The target was a phage tail protein, or a domain of one, with the sequence: MALTEQERAVLLARLDEAREALHQMELGRAEISLSYNGESVTYAAANIGALRQYVRDLEAKLGLRRFARARSRGVIFG

The starting binder was a nanobody with the sequence: QVQLVESGGGLVQAGGSLRLSCAASGYIFRIKVQGWFRQAPGKEREGVAAMFLRDGEELYADSVKGRFTISRDKGKNTVYLQMDSLKPEDTATYYCAAFYLTSSGKADGQWGQGTQVTVSS

Folding the sequences together gives this model.
């Protein structure tokens, strides 16, 4: 299904926020709340899997995703 | 409040390379994501690559995987798209875009004027 430009902008902005929240929780933050256009969801250890899935769902809807690129493999592993 | 100026398009033979540039100015500290989109005649505009400015994370469309690289120069507030191994199907108008979230949680964005990339076979 084709995205409108506005829908794409919303998804990208939400993906940025969700990625940061997930990062903070993986670093040990106990709770993070995200707001979705007037709704709020609180994530904690019990539902962090839902946040991970949300990130994946946003990427899928955008048709954009991360790819491992080999350029850092040899340098980092040294 | 944000102005985007893109450049670097042109005509190139299949297998060739181009580098697009997108300089951002104005109220740039609000920008969360900067990226590249493209639209061929009669087709929907599609995402090509995006960079999350907080941590530099890069996203790409499957169709450009391994051929295109998004990068930035923080000192010049400029994002680049290096396009290698170009194919005729990459022919499109390429748009730079910047996206941010308002305080009410609504998304907004700015688009460049577009730059044409034409890849001949």
């Amino acid at each position: 299904m084709a995205l409108t430009e506005q829908e794409r902008a919303v998804l990208l902005a939400r993906l940025d926020e969700a990625r940061e929240a997930l990062h903070q929780m993986e670093l040990g933050r106990a709770e993070i709340s995200l707001s979705y256009n007037g709704e709020s969801v609180t994530y904690a250890a019990a539902n962090i899997g839902a946040l991970r899935q949300y990130v994946r769902d946003l990427e899928a809807k955008l048709g954009l995703r991360r790819f491992a690129r080999a350029r850092s493999r040899g340098v980092i592993f040294g | 409040q944000v102005q985007l100026v893109e450049s670097g398009g042109g005509l190139v033979q299949a297998g060739g390379s181009l580098r697009l540039s997108c300089a951002a100015s104005g109220y740039i500290f609000r920008i969360k994501v900067q990226g590249w989109f493209r639209q061929a005649p009669g087709k929907e505009r599609e995402g090509v690559a995006a960079m999350f400015l907080r941590d530099g994370e890069e996203l790409y469309a499957d169709s450009v995987k391994g051929r295109f690289t998004i990068s930035r120069d923080k000192g010049k507030n400029t994002v680049y798209l290096q396009m290698d191994s170009l194919k005729p199907e990459d022919t499109a108008t390429y748009y730079c875009a910047a996206f941010y979230l308002t305080s009410s949680g609504k998304a907004d964005g700015q688009w460049g004027q577009g730059t044409q990339v034409t890849v001949s076979s």

The site combined a helical surface, mainly target residues E5 to E20, with a loop around target L64 to F67. Numbering is sequential along each chain and follows no antibody scheme. Every structure and binding outcome described here was computed, and none was measured.

In the starting model, binder V33 and F99 lay against target L12, and binder F52 covered target L15, D16 and R19. Acidic side chains in the binder's CDR2 loop paired with target arginines, while the framework reached both the start of the helix and the target loop. All mutations were in the binder, and each variant was compared with the baseline, the best design up to that point.

The first variant combined F52Y, D55A and L59E. F52 had rested on the helix, D55 had formed a salt bridge with target R19, and L59 had lain along target L64, R65 and R66. In this variant, the predicted interaction with the target was weakened. No reliable binding geometry emerged. Losing a salt bridge or charging a nonpolar contact could each have contributed, but the effects were not separated.

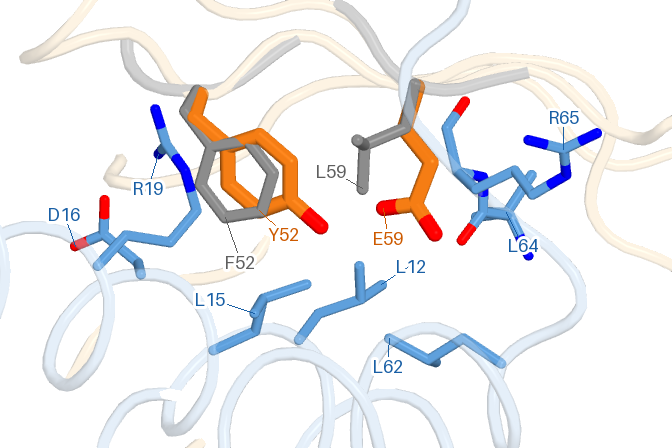
L59E and F52Y, laid onto the baseline pose near target L15, R19 and L64, with old side chains in gray, new ones in orange and target residues in blue. Only one of the repeated predictions is pictured each time, with dashes for its possible hydrogen bonds; only those that persist from model to model count as bonds in the text.

A107Y enlarged a CDR3 alanine that touched target A9 and V10 and hydrogen-bonded through its backbone to target Q6. The model suggested that A107Y had little effect on recognition of the target, and the baseline was unchanged. The tyrosine lay against target A9, L12 and A13, apparently trading one set of helix contacts for another of similar value.

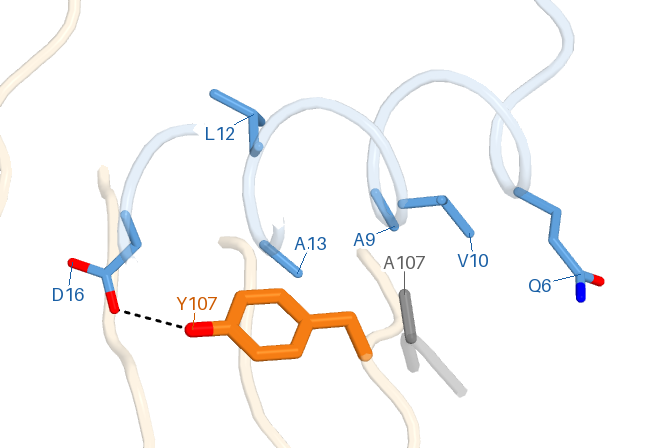
A107Y beside target Q6, A9, V10, L12 and A13.

F52Y, L59I and A107L altered the ring over target L15, D16 and R19, the leucine on the target loop, and the alanine beside target A9 and V10. Per the model, binding moved downward relative to the baseline. The binder could not be placed with confidence. Although the mutations were chemically mild, an added hydroxyl or altered branching may have spoiled a close fit.

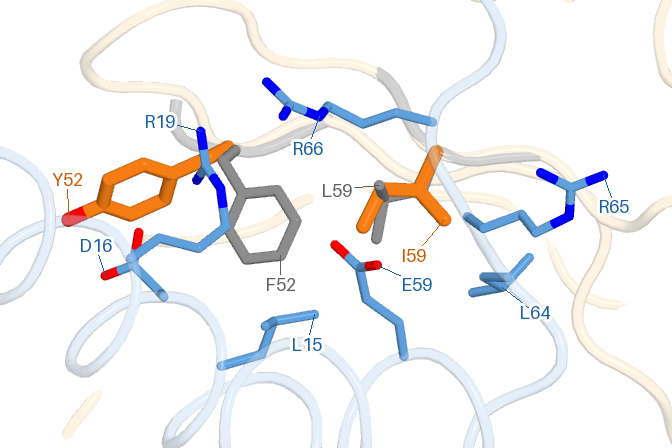
F52Y and L59I, laid onto the baseline pose near target L15, D16, R19 and L64 to R66.

K32R changed a CDR1 lysine that only grazed target D16. In the K32R variant, the computed interaction was preserved, and lysine stayed in the baseline. Arginine made the same marginal contact, suggesting that neither long, positive side chain was positioned to pair well with that aspartate.

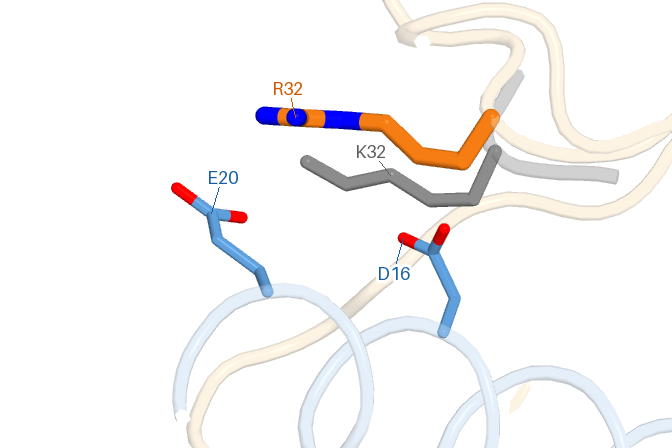
K32R near target D16 and E20.

E57F replaced a glutamate that formed salt bridges with target R19 and R66. The model suggested that E57F hindered recognition of the target. It yielded no dependable complex, probably because a neutral ring could not replace a carboxylate between two positive side chains.

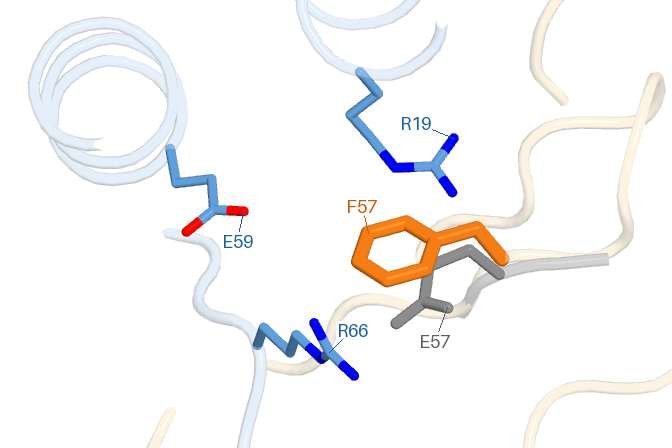
E57F with target R19, E59 and R66.

F99I put a smaller, branched side chain in place of the CDR3 ring on target A9 and L12. Modelled binding moved upward, and F99I entered the baseline. Isoleucine kept both contacts and added target A13, while binder A107 lost its packing against target A9. The aliphatic shape may have fitted this nonpolar patch better in that background.

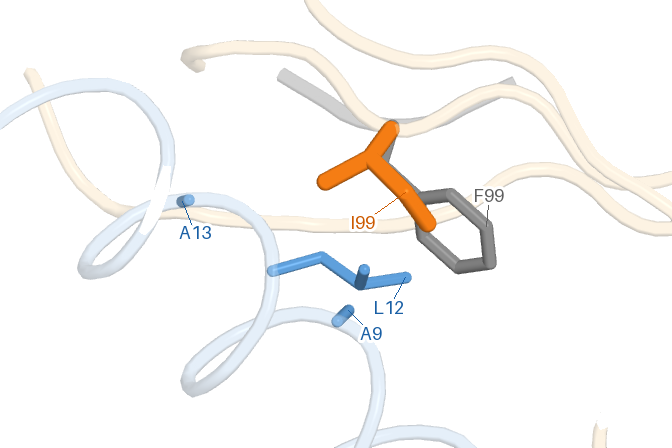
F99I against target A9, L12 and A13.

E57K, L59F and D108S changed the partner of target R19 and R66, the leucine on the target loop, and a CDR3 aspartate with no persistent contact. In this variant, the predicted interaction was greatly weakened. The binder had no well-defined position. Repulsion between the new lysine and the target arginines was a plausible cause, though it was not tested alone.

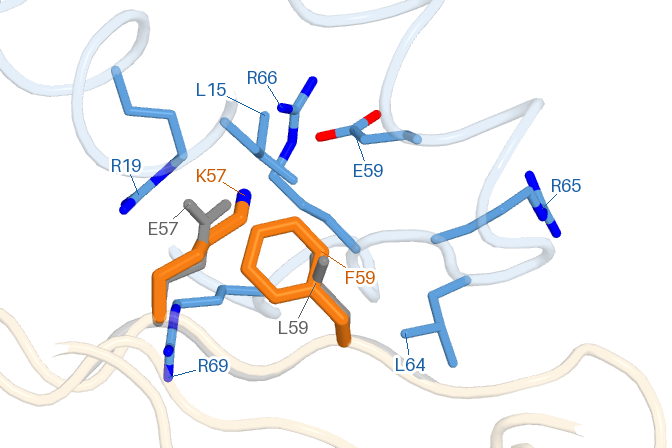
L59F and E57K, laid onto the baseline pose near target R19, L64, R65 and R66.

A107P replaced an alanine that by then only brushed target A13. The model suggested that A107P enhanced recognition of the target, and it was carried forward with F99I. Proline packed against target V10 and A13. Its compact ring probably suited these small nonpolar residues and may also have stiffened CDR3, which the earlier tyrosine would not have done.

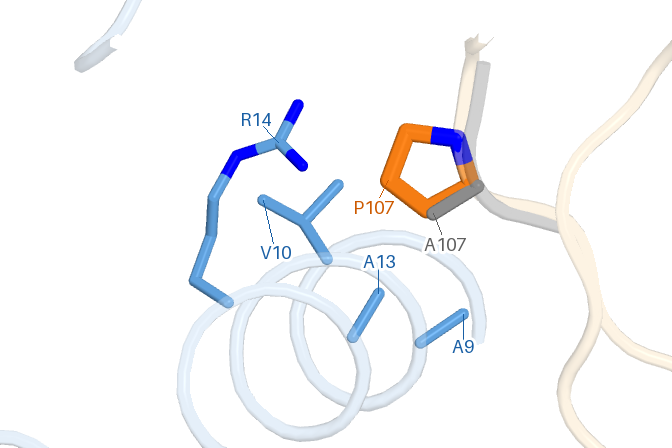
A107P beside target A9, V10, A13 and R14.

L59N, P107Q and G109Y changed the leucine on target L64 to R66, the proline on target V10 and A13, and a glycine at the edge of target A9. Per the model, binding fell far below the baseline. No trustworthy pose was obtained. Polar amides may have been poor substitutes at two packing positions, or the tyrosine may have crowded the helix.

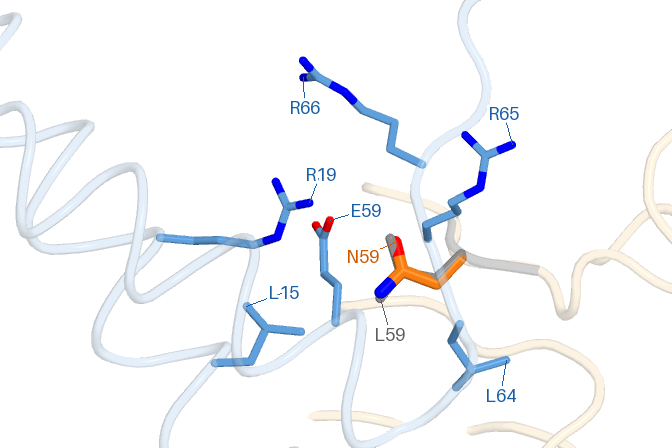
L59N, laid onto the baseline pose near target L64, R65 and R66.

K32Y, E57D and I99F replaced the lysine skimming target D16, shortened the acid between target R19 and R66, and reverted the isoleucine on target A9, L12 and A13. In this variant, the predicted interaction was strengthened, and all three mutations entered the baseline. Y32 hydrogen-bonded to the backbone of target A9 and covered target L12 and A13. D57 kept both salt bridges, and F99 touched target R8, A9 and L12. Elsewhere, binder P107 gained target A9, binder F37 lost target L12, and binder R54 lost its salt bridge to target E20. The tyrosine's contacts offered a likely explanation, but this variant alone could not assign the gain.

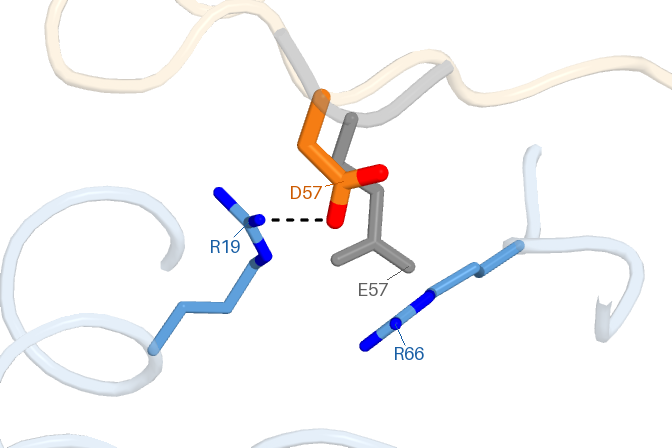
E57D with target R19 and R66.

R30L removed a CDR1 arginine that had no lasting contact with the target. The model suggested that R30L severely hindered recognition. The bound arrangement became uncertain, and direct contacts did not explain the loss. An effect on CDR1 conformation or on longer-range electrostatics was possible.

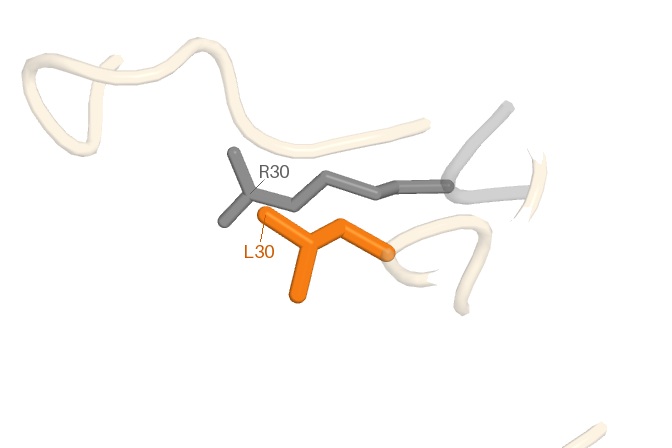
R30L, with no target residue close enough to be drawn.

L53S, E58D and D108S changed a leucine without a stable target contact, a glutamate paired with target R69, and an aspartate grazing target Q6 and A9. Computed binding moved upward, and this variant became the baseline. S53 made no regular contact, D58 gave up the salt bridge and only brushed target R65 and R66, and S108 stayed marginal to target A9. Binder Y32 gained contact with target D16. Binder D55 and D57 both lost their salt bridges to target R19, which instead hydrogen-bonded to the D57 backbone. The mutated residues' own contacts did not account for the gain, which may have come from adjustment of the loops.

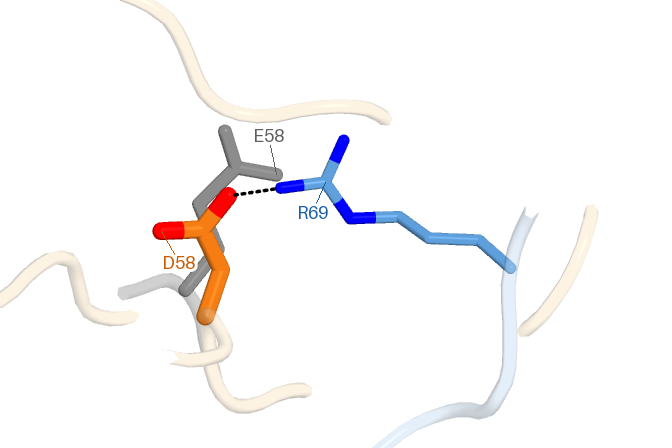
E58D near target R69.

Y32K restored the original lysine in place of the tyrosine that engaged target A9, L12, A13 and D16. In the Y32K variant, the modelled interaction was greatly weakened. Lysine lost the hydrogen bond and the packing, retaining only a glancing contact with target D16. This single reversion isolated position 32 and supported the inference that the tyrosine anchored CDR1 to the helix.

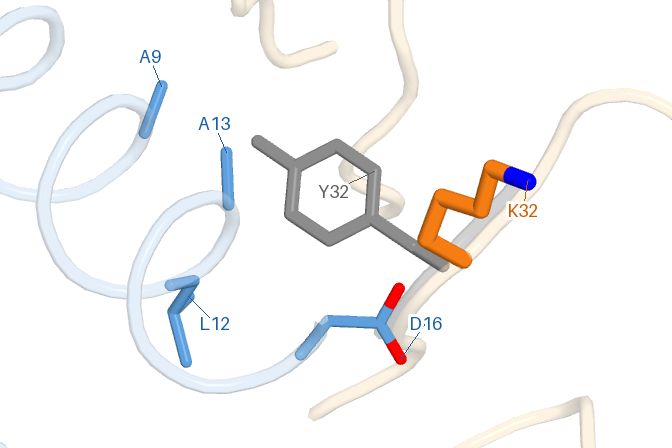
Y32K against target A9, L12, A13 and D16.

R54P, D57G and S108N replaced an arginine that paired with target D16 and touched target E20, the aspartate engaging target R19 and R66, and the serine near target A9. The model suggested that these mutations strongly hindered recognition. The binder shifted, leaving P54 without a consistent contact, G57 scarcely reaching target R19, and N108 grazing target Q6 and A9. Two lost salt bridges probably contributed, and proline and glycine may also have reshaped CDR2.

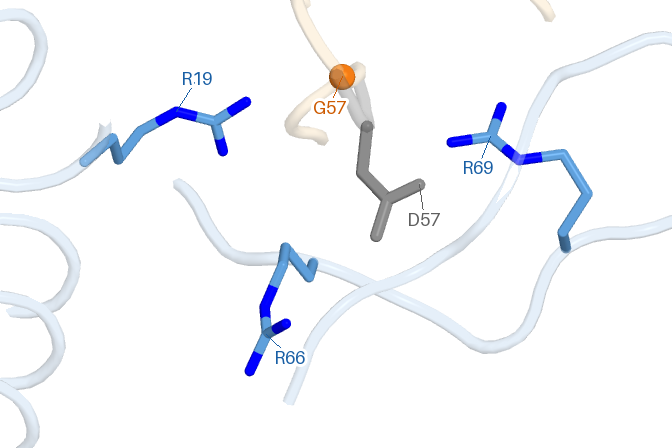
D57G with target R19, R66 and R69.

Y32L, F52Y and F99Y altered three rings on the helix, which had contacted, respectively, target A9, L12, A13 and D16; target L15, D16 and R19; and target R8, A9 and L12. Per the model, binding moved sharply downward. L32 kept target A13 and D16 but lost target L12 and the backbone hydrogen bond. Y52 lost target D16 and hydrogen-bonded to target E59, while Y99 added a hydrogen bond to target E5. Salt bridges also formed from binder R30 to target D16 and from binder D55 and D57 to target R19. These polar contacts, which must compete with water, apparently did not compensate for the lost packing, although no single mutation could be blamed.

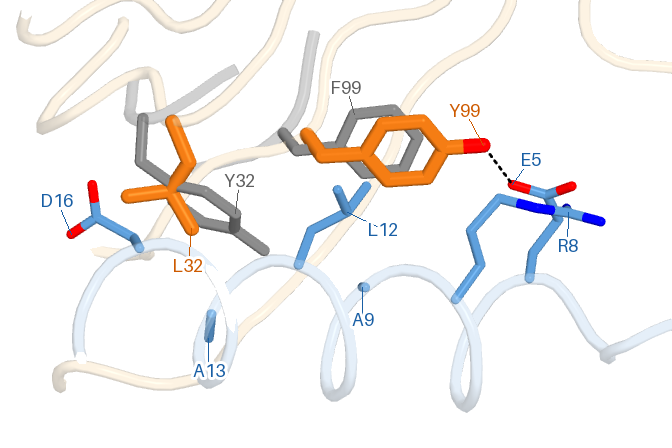
F99Y and Y32L along target E5, R8, A9, L12, A13 and D16.

F52R, R54K and L59F changed the ring on target L15, D16 and R19, the arginine paired with target D16, and the leucine on the target loop. In this variant, the predicted interaction was much weaker. The model did not settle on a bound structure. An arginine at position 52 may have been repelled by target R19, and phenylalanine may have been too bulky at position 59.

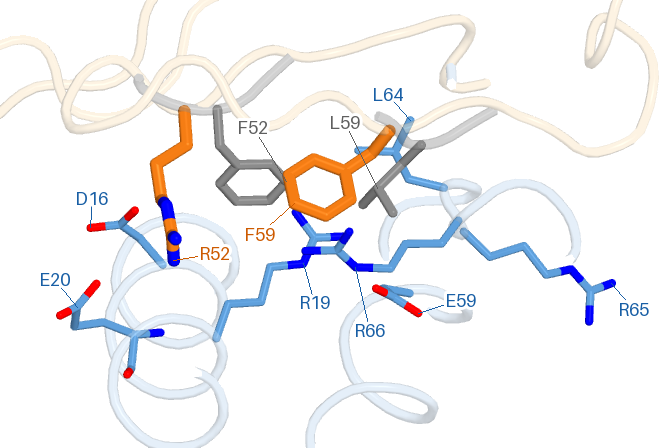
L59F and F52R near target D16, R19 and L64 to R66.

Y32S kept a hydroxyl but removed the ring of the tyrosine that bonded to target A9 and covered target L12, A13 and D16. The model suggested that Y32S greatly hindered recognition of the target. No convincing placement was found. Serine was presumably too short to reach the target backbone or cover the surrounding surface.

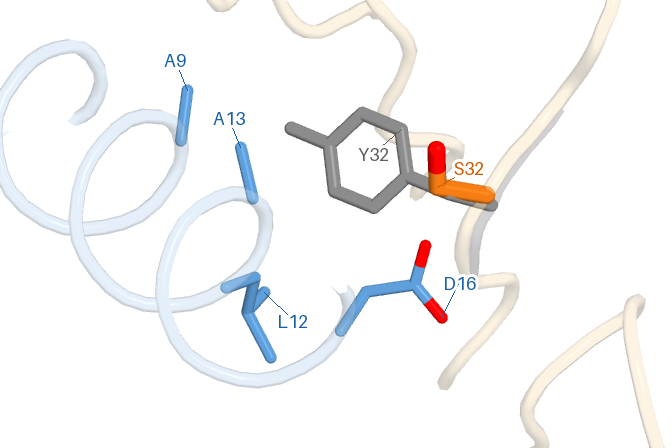
Y32S with target A9, L12, A13 and D16.

The best design overall carried K32Y, L53S, E57D, E58D, A107P and D108S. Its interface was modelled with confidence, and it was predicted to bind far better than the starting nanobody. Its sequence was: QVQLVESGGGLVQAGGSLRLSCAASGYIFRIYVQGWFRQAPGKEREGVAAMFSRDGDDLYADSVKGRFTISRDKGKNTVYLQMDSLKPEDTATYYCAAFYLTSSGKPSGQWGQGTQVTVSS

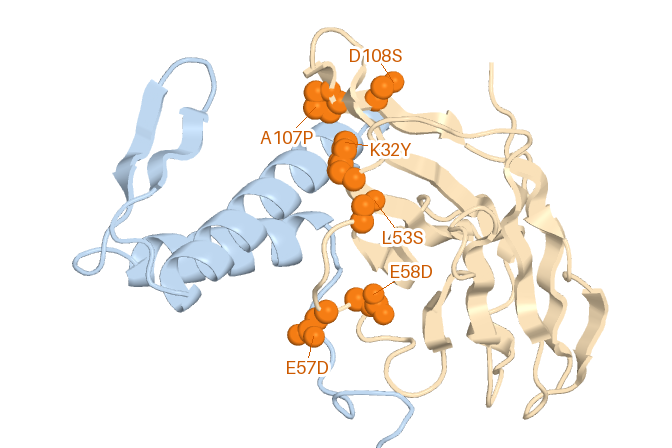
The whole final complex, with the target in pale blue, the binder in pale orange and the side chains that differ from the start as orange spheres.

Against this target, the predictions favored close coverage of the nonpolar helix patch formed by A9, V10, L12 and A13. The clearest preference was for tyrosine at binder position 32, where a ring could pack while its hydroxyl reached the target backbone. Proline was favored at binder position 107. Position 99 accepted isoleucine or phenylalanine, with isoleucine ahead in the one direct comparison, made before Y32 was present.

Around the charged part of the site, the predictions favored an acid at binder position 57, facing target R19 and R66. The best design also kept binder R54 against target D16, F52 over target L15 and R19, and L59 on the target loop. Every variant that changed one of these three fared worse, though always alongside other mutations. Binder framework contacts, including R45 with target E5 and Y60 and D62 with target R65, persisted but were never varied.

The predictions disfavored replacing binder Y32 with lysine or serine, removing the negative charge at position 57, and substituting leucine for R30 despite its lack of a stable contact. Less directly, they argued against putting polar side chains at binder positions 52 and 59, or giving up packing on the helix for additional hydrogen bonds and salt bridges.